# Nanobody variants against a CoA-binding domain-containing protein

The target was a CoA-binding domain-containing protein, or possibly one domain of it. The nanobody's site lay across its surface loops.

Target sequence: MYMNDIDNNSDDELKRIYSLKNIAVVGMSPTEGKPSNYVPKYLIERGYNIIPVNPIYEEILGNKSYPKVSDIPYHVDIVDIFRKSEDVLPVVQDAILKNGIKVIWMQLGIHNKEAKEIAEKKDIGVIYNRCILKEHQRLF

Starting nanobody: QLQLVESGGGLVQAGGSMRLSCAASGSIIGDAMGWHRQAPGKQRELVAAIVDDYIEYDDSVKGRFTISRDNTKNTVYLQMNSLKVEDTAVYYCARIIRGKKPRRYWGQGTQVTVSS

Predicted starting complex, target first:
């Protein structure tokens, strides 16, 4: 049973999340016009440190792409996911192997209940079915 | 020494089917394998890719194309059904070998021409 997405995260909580700068973008694409390209591009322009995670590319927007979140050799605050809802669980199972992740963010149209439960057991915040770009534009 | 040999391209009528193959010179287990295409005047774009259990398709081919692989033959396939004139392009096999400095390798390309 899903809760209302807007009711799950207050604007004050979202603003605190946006103070976190290291964002791994799972399913990031070099293809212009796709949300998985223009969303992280927007965040780069606003000073976020974007780490592409896509095993089928070596580099995206000038940044090294890693096959999995757990392969990233430095700190990650937010995992922003552009994968189909049925493919989210293995992404989150891998991501939680990394210490220090504060937020799992599932983009618009994406929700996975099992992945959310696993993240929450680790005290990781979960946002789903919301666009990280649109929420940023609304709040700033 | 990595080599990728594409085969299976050619001329086909719209609505038809075609299967591309890409044979690699060595084990493809753990590598990202895929197909890209380049139409005249356009950039080379992803069509489909596979690594382990993960498969990705471009939206324009989803439901019509199927990528698969045979690890015992070190070969990746692209089954293309319900072909459209817009699918006309040179199709390239791609392989990413991961490491400290990951490297991408391309095949020579095979022409696919879809006639109305």
């Amino acid at each position: 049973m899903y809760m209302n997405d807007i009711d799950n995260n207050s604007d004050d909580e979202l603003k605190r999340i946006y103070s976190l700068k290291n964002i791994a973008v799972v399913g990031m694409s070099p293809t212009e016009g796709k949300p998985s390209n223009y969303v992280p591009k927007y965040l780069i322009e606003r000073g976020y440190n974007i780490i592409p995670v896509n095993p089928i590319y070596e580099e995206i927007l000038g940044n090294k792409s890693y096959p999995k979140v757990s392969d990233i050799p430095y700190h990650v605050d937010i995992v922003d996911i552009f994968r189909k809802s049925e493919d989210v669980l293995p992404v989150v199972q891998d991501a939680i192997l990394k210490n220090g992740i504060k937020v799992i963010w599932m983009q618009l149209g994406i929700h996975n209940k099992e992945a959310k439960e696993i993240a929450e057991k680790k005290d990781i915040g979960v946002i789903y079915n919301r666009c990280i770009l649109k929420e940023h534009q609304r709040l700033f | 020494q990595l080599q990728l040999v594409e085969s299976g391209g050619g001329l086909v009528q719209a609505g038809g089917s075609m299967r591309l193959s890409c044979a690699a010179s060595g084990s493809i287990i753990g590598d990202a394998m895929g197909w890209h295409r380049q139409a005249p005047g356009k950039q080379r774009e992803l069509v489909a890719a596979i690594v382990d259990d993960y498969i990705e398709y471009d939206d324009s081919v989803k439901g019509r194309f199927t990528i698969s692989r045979d690890n015992t033959k070190n070969t990746v396939y692209l089954q293309m059904n319900s072909l459209k004139v817009e699918d006309t392009a040179v199709y390239y096999c791609a392989r990413i070998i991961r490491g400290k400095k990951p490297r991408r390798y391309w095949g020579q390309g095979t022409q696919v021409t879809v006639s109305s």

Numbering is sequential along each chain and follows no antibody scheme. All structures and effects on binding were computed rather than measured.

The site comprised target Lys34, Asn54 to Glu58, Lys64 to Pro67, and Arg83. Initially, binder Leu46, Ala49, Glu56 and Ile96 surrounded target Ile56, while CDR3 reached the neighbouring residues. Each step made replacements in the baseline, the best design up to that point.

## 1. Arg98Pro

Where Arg98Pro was made, predicted affinity fell. In CDR3, Arg98 had hydrogen-bonded to the backbone of target Pro55, Tyr57 and Ser65 and rested against Pro67. The variant could not be placed reliably, perhaps because proline lacks that reach and constrains the loop.

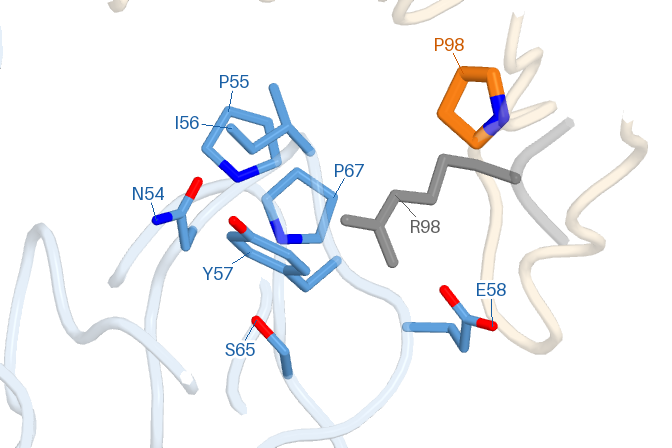
Arg98Pro overlaid on the earlier pose near target Pro55, Tyr57, Ser65 and Pro67, with the old side chain gray, the new one orange and target residues blue. These views use one predicted model apiece and draw its polar contacts as dashes; the description keeps to bonds found in a majority of the models.

## 2. Pro102Ser

With Pro102Ser in place, the binder was predicted to outperform the baseline. The CDR3 proline had leaned on target Glu58, whereas serine only grazed Glu58 and Lys64. These contacts did not explain the gain, though the loop may have relaxed. Ser102 was carried forward.

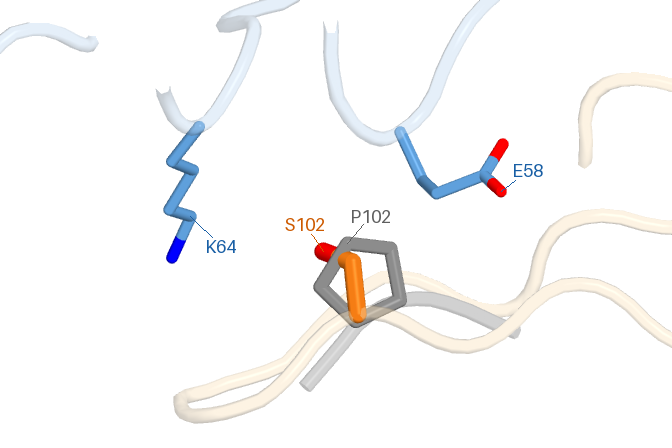
Pro102Ser beside target Glu58 and Lys64.

## 3. Glu56Leu and Arg98Trp

The Glu56Leu and Arg98Trp pair was predicted to be strongly affinity-lowering. Binder Glu56 in CDR2 had touched target Ile56, and Arg98 had bonded to the target backbone, now including Asn54. Both charged side chains became hydrophobic and no dependable pose emerged, but this step could not separate their effects.

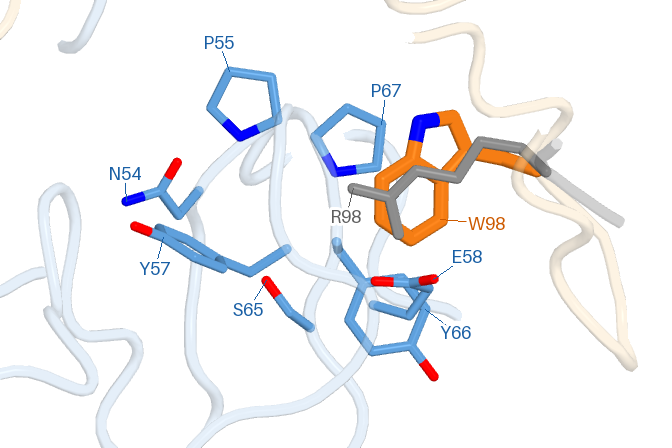
Arg98Trp near target Pro55, Tyr57, Tyr66 and Pro67.

## 4. Arg104His

Arg104His was modelled as probably a far worse binder. In CDR3, Arg104 had formed a salt bridge with target Glu58 and a hydrogen bond to the Ile56 backbone. The variant's placement was uncertain. Histidine, shorter and mostly uncharged, presumably could not serve both partners.

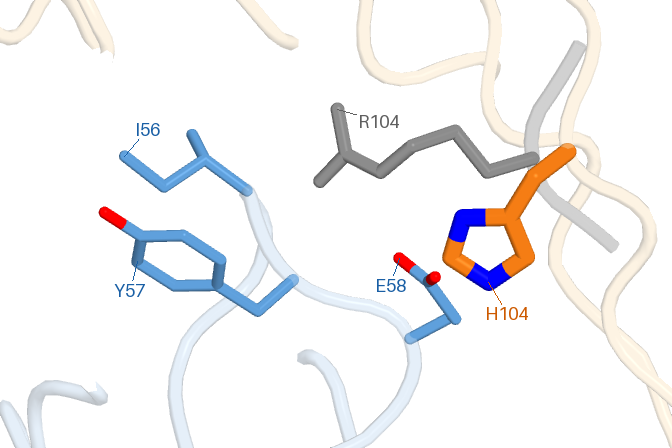
Arg104His overlaid on the earlier pose beside target Ile56, Tyr57 and Glu58.

## 5. Arg98Trp

Against the baseline, Arg98Trp roughly tied on predicted affinity. Arginine's bonds to the target backbone disappeared, but tryptophan lay against target Pro55, Tyr57, Glu58 and Ser65 to Pro67, and binder Ser102 gained a hydrogen bond to target Lys64. Broad packing apparently offset the polar losses. Arg98 stayed, and the tie implicated Glu56Leu, alone or in combination, in step 3.

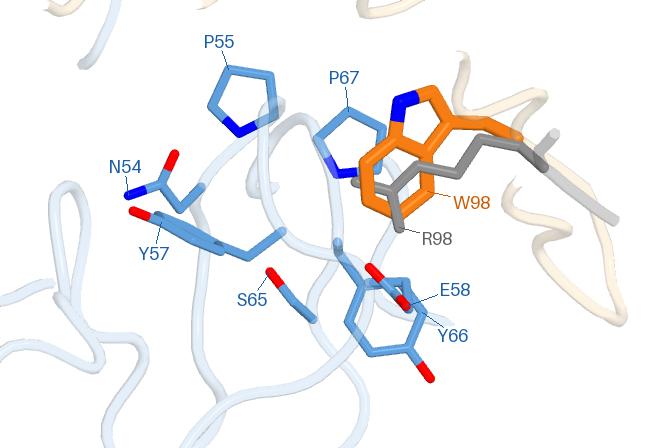
Arg98Trp among target Pro55, Tyr57, Glu58 and Ser65 to Pro67.

## 6. Tyr54Lys and Arg104Trp

Where Tyr54Lys and Arg104Trp were made, computed affinity dropped sharply, and the pose was unresolved. Binder Tyr54 in CDR2 had lain against target Pro55, Ile56 and Arg83. Lysine might have been repelled by Arg83, and tryptophan could not keep the salt bridge to target Glu58. Either could have contributed.

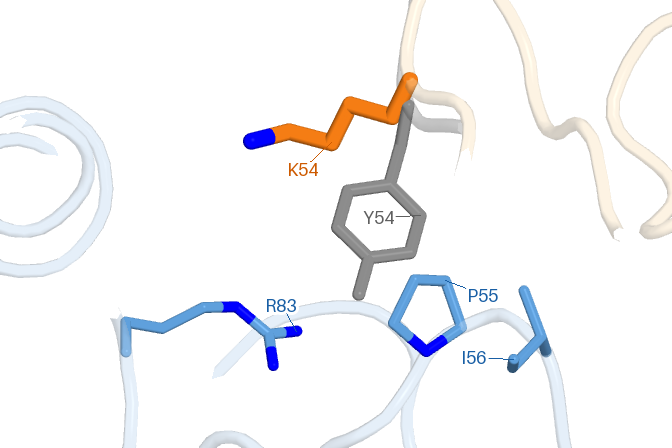
Tyr54Lys overlaid on the earlier pose near target Pro55, Ile56 and Arg83.

## 7. Glu56Ser and Arg104Leu

With Glu56Ser and Arg104Leu in place, the binder was predicted to fall far below the baseline, and it lacked a trustworthy pose. Serine offered less surface to target Ile56, and leucine had no charge to pair with target Glu58. The loss was consistent with step 4, although neither replacement was isolated.

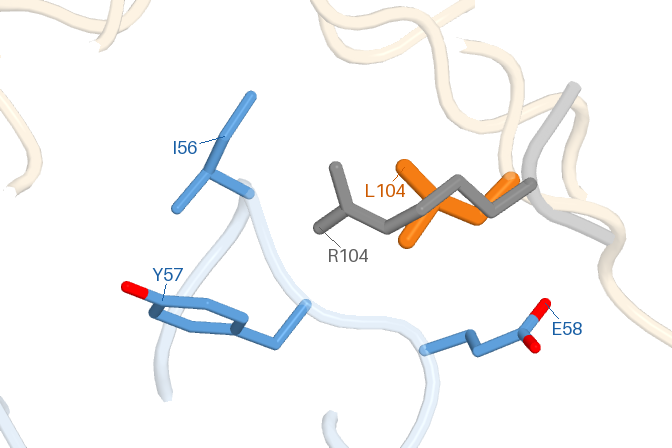
Arg104Leu beside target Ile56, Tyr57 and Glu58.

## 8. Tyr54Pro and Arg104Ser

The Tyr54Pro and Arg104Ser pair was computed to lower affinity greatly. It removed both the ring beside target Pro55 and Arg83 and the charge facing target Glu58, leaving no convincing complex. Proline may also have distorted CDR2, but each replacement's share was unknown.

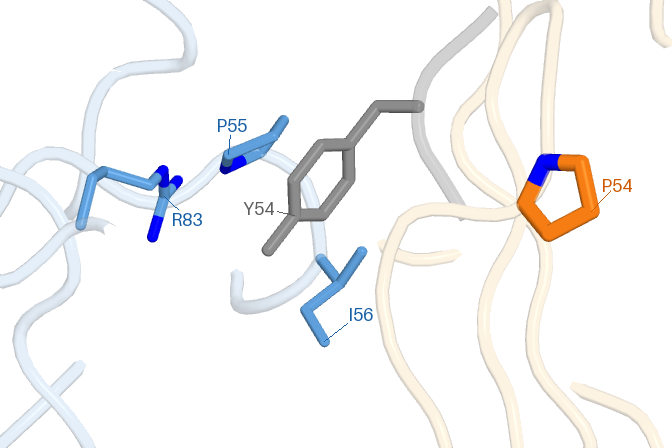
Tyr54Pro overlaid on the earlier pose near target Pro55, Ile56 and Arg83.

## 9. Arg98Thr

Arg98Thr was predicted to give a much worse binder. Arginine had spanned the target loops carrying Pro55 and Ser65, whereas the variant found no reliable position. Threonine was probably too short to supply either arginine's hydrogen bonds or tryptophan's packing.

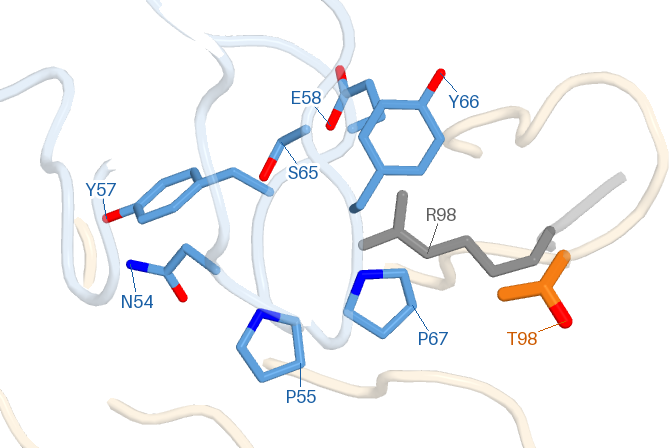
Arg98Thr overlaid on the earlier pose near target Asn54, Pro55, Tyr57 and Ser65.

## 10. Ala32Met

Against the baseline, Ala32Met lost heavily on predicted affinity. In CDR1, Ala32 had only brushed target Pro55 and Ile56. With methionine the binder could not be confidently placed, suggesting too little room for a long side chain.

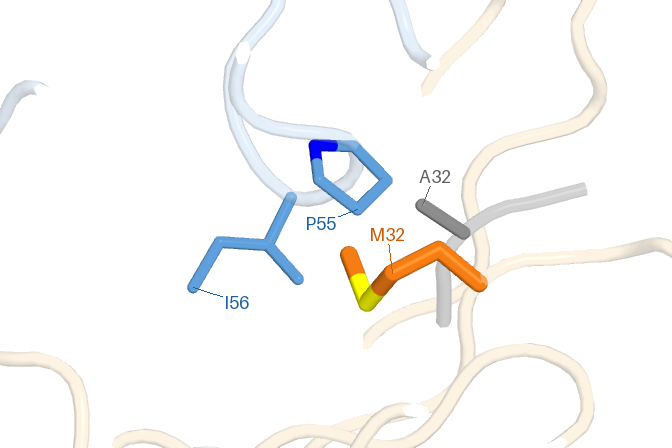
Ala32Met beside target Pro55 and Ile56.

## 11. Gly99Ile

Where Gly99Ile was made, modelled affinity fell steeply. The backbone of Gly99 in CDR3 had hydrogen-bonded to target Lys64, and the variant had no well-defined pose. Branched isoleucine may have been unable to adopt the backbone shape that glycine allowed.

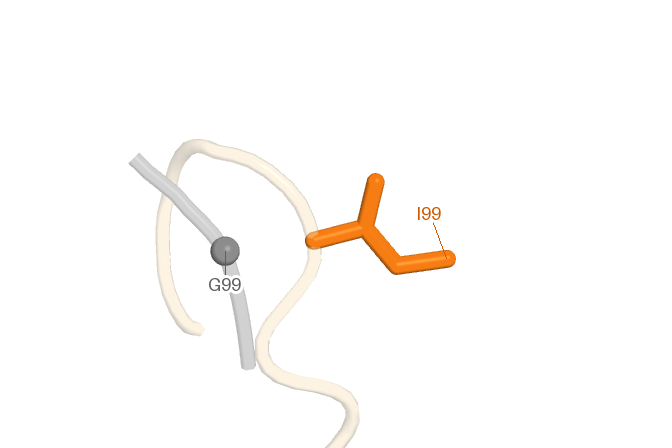
Gly99Ile, with no target residue close enough to be drawn.

## 12. Tyr54Phe

With Tyr54Phe in place, the binder roughly matched the baseline in predicted affinity. Phenylalanine kept the contacts with target Pro55, Ile56 and Arg83, suggesting that the hydroxyl added little to the ring's packing. The baseline retained Tyr54.

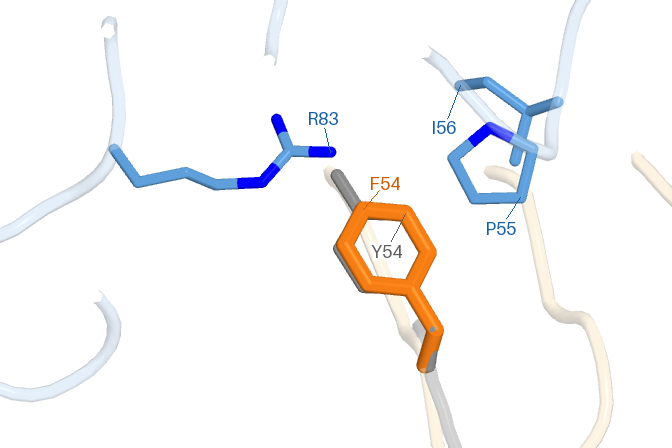
Tyr54Phe beside target Pro55, Ile56 and Arg83.

## 13. Ile96Leu and Arg98Trp

The Ile96Leu and Arg98Trp pair was predicted to be affinity-enhancing. In CDR3, Leu96 kept isoleucine's contacts with target Ile56 and Tyr57 and added Glu58. Trp98 spread across both target loops and hydrogen-bonded to the Pro55 backbone, while binder Ala32 settled against target Ile56.

Since Arg98Trp alone had tied, leucine's different branching may have let these residues fit more closely. Leucine was not tested without tryptophan, so its benefit might have depended on the pair. Both entered the baseline.

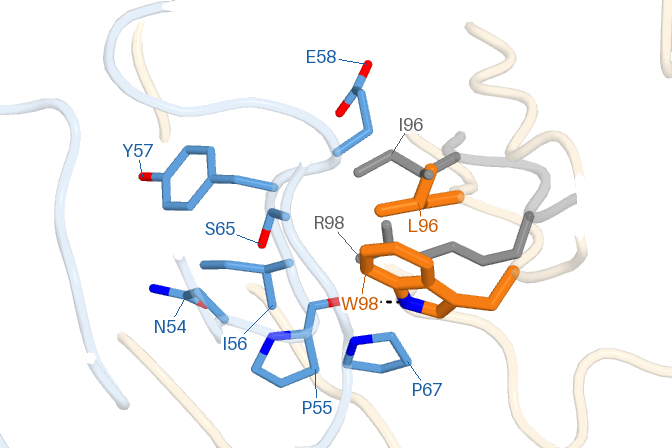
Ile96Leu and Arg98Trp near target Pro55 to Glu58, Ser65 and Pro67.

## 14. Ser102Gly

Ser102Gly was modelled as probably a worse binder. Both residues merely skimmed target Glu58, but binder Trp98 lost its contact with that glutamate. Taken with step 2, this suggested that proline was too restrictive here and glycine too flexible.

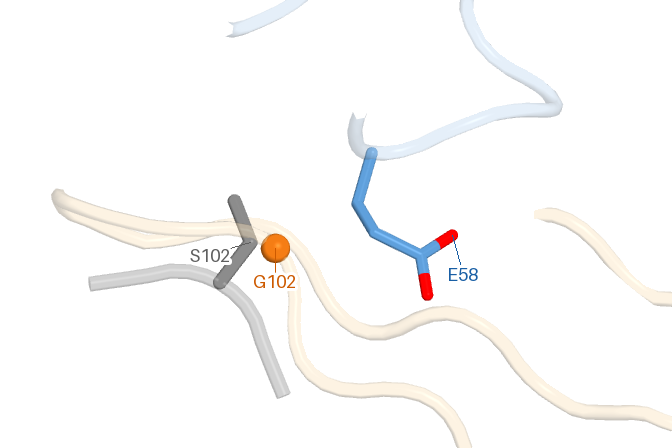
Ser102Gly beside target Glu58.

## 15. Leu96Phe

Against the baseline, Leu96Phe lost by a wide margin on computed affinity. The ring kept leucine's contacts and also reached target Pro55. However, binder Trp98 lost its packing and hydrogen bond there, bonding instead to the target Ser65 backbone, and binder Tyr54 parted from target Ile56. The larger side chain apparently displaced its neighbours.

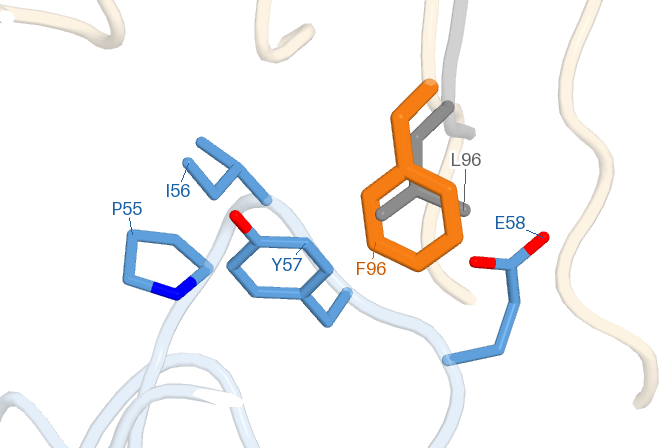
Leu96Phe among target Pro55, Ile56, Tyr57 and Glu58.

## 16. Val51Lys

Where Val51Lys was made, predicted affinity climbed. This CDR2 position rested on target Pro55 before and after, and no new salt bridge appeared, so the contacts left the gain unexplained. Lysine's hydrocarbon stem may have stood in for valine. Lys51 joined the baseline.

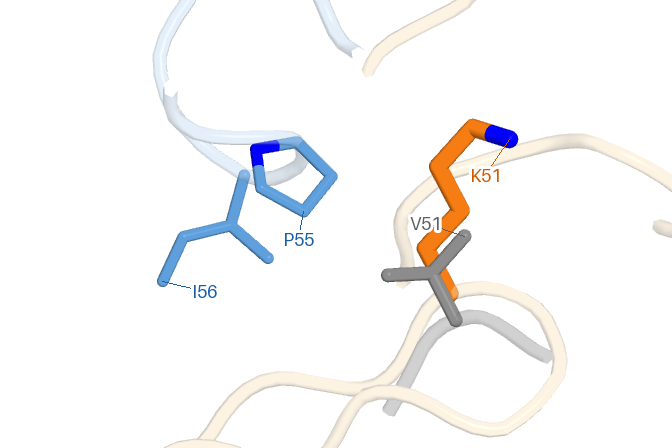
Val51Lys beside target Pro55 and Ile56.

## 17. Ala32Val and Lys51Gln

With Ala32Val and Lys51Gln in place, the binder was predicted to greatly underperform the baseline. Val32 met target Pro55 as well as Ile56, while Gln51 scarcely reached Pro55. Binder Asp59 gained a salt bridge to target Lys34, but binder Leu96, Trp98 and Arg104 lost packing against target Tyr57, Tyr66 and Glu58, respectively. Crowding at position 32 would fit step 10, though the glutamine could also have been responsible.

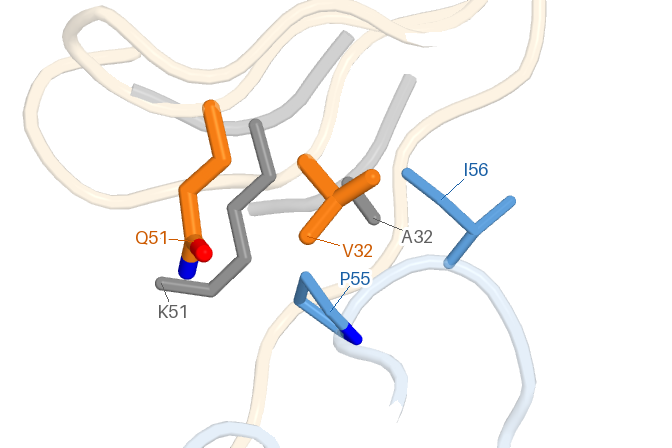
Ala32Val and Lys51Gln beside target Pro55 and Ile56.

## The final design

The best design came from step 16 and carried Val51Lys, Ile96Leu, Arg98Trp and Pro102Ser. It was predicted to bind far better than the start, and its interface was modelled with moderate confidence.

Final nanobody: QLQLVESGGGLVQAGGSMRLSCAASGSIIGDAMGWHRQAPGKQRELVAAIKDDYIEYDDSVKGRFTISRDNTKNTVYLQMNSLKVEDTAVYYCARLIWGKKSRRYWGQGTQVTVSS

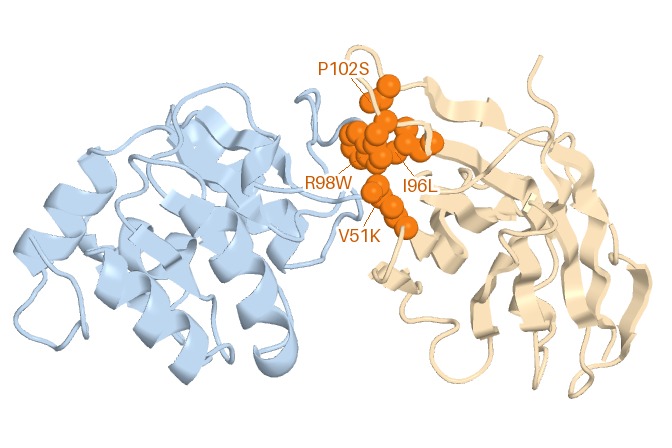
The final complex, with the target pale blue, the binder pale orange and side chains that differ from the start as orange spheres.

## What the target wanted from a binder

The predictions favored a close fit around target Ile56, supplied by binder Ala32, Leu46, Ala49, Tyr54, Glu56 and Leu96. In CDR3, they favored Arg104 for pairing with target Glu58 and bonding to the Ile56 backbone. Binder position 98 needed a side chain large enough to span two target loops, either arginine or tryptophan, with tryptophan alongside Leu96 faring best. Elsewhere on the binder, the preferences were lysine at 51, glycine at 99 and serine at 102, while tyrosine and phenylalanine served about equally at 54.

The predictions argued against methionine at 32, phenylalanine at 96, proline or threonine at 98, isoleucine at 99, and proline or glycine at 102. Every variant lacking Arg104 fared far worse. So did those that lost binder Glu56 or the ring at 54, although these came only from paired replacements. Extra contacts were not favored when they came at the expense of existing CDR3 packing.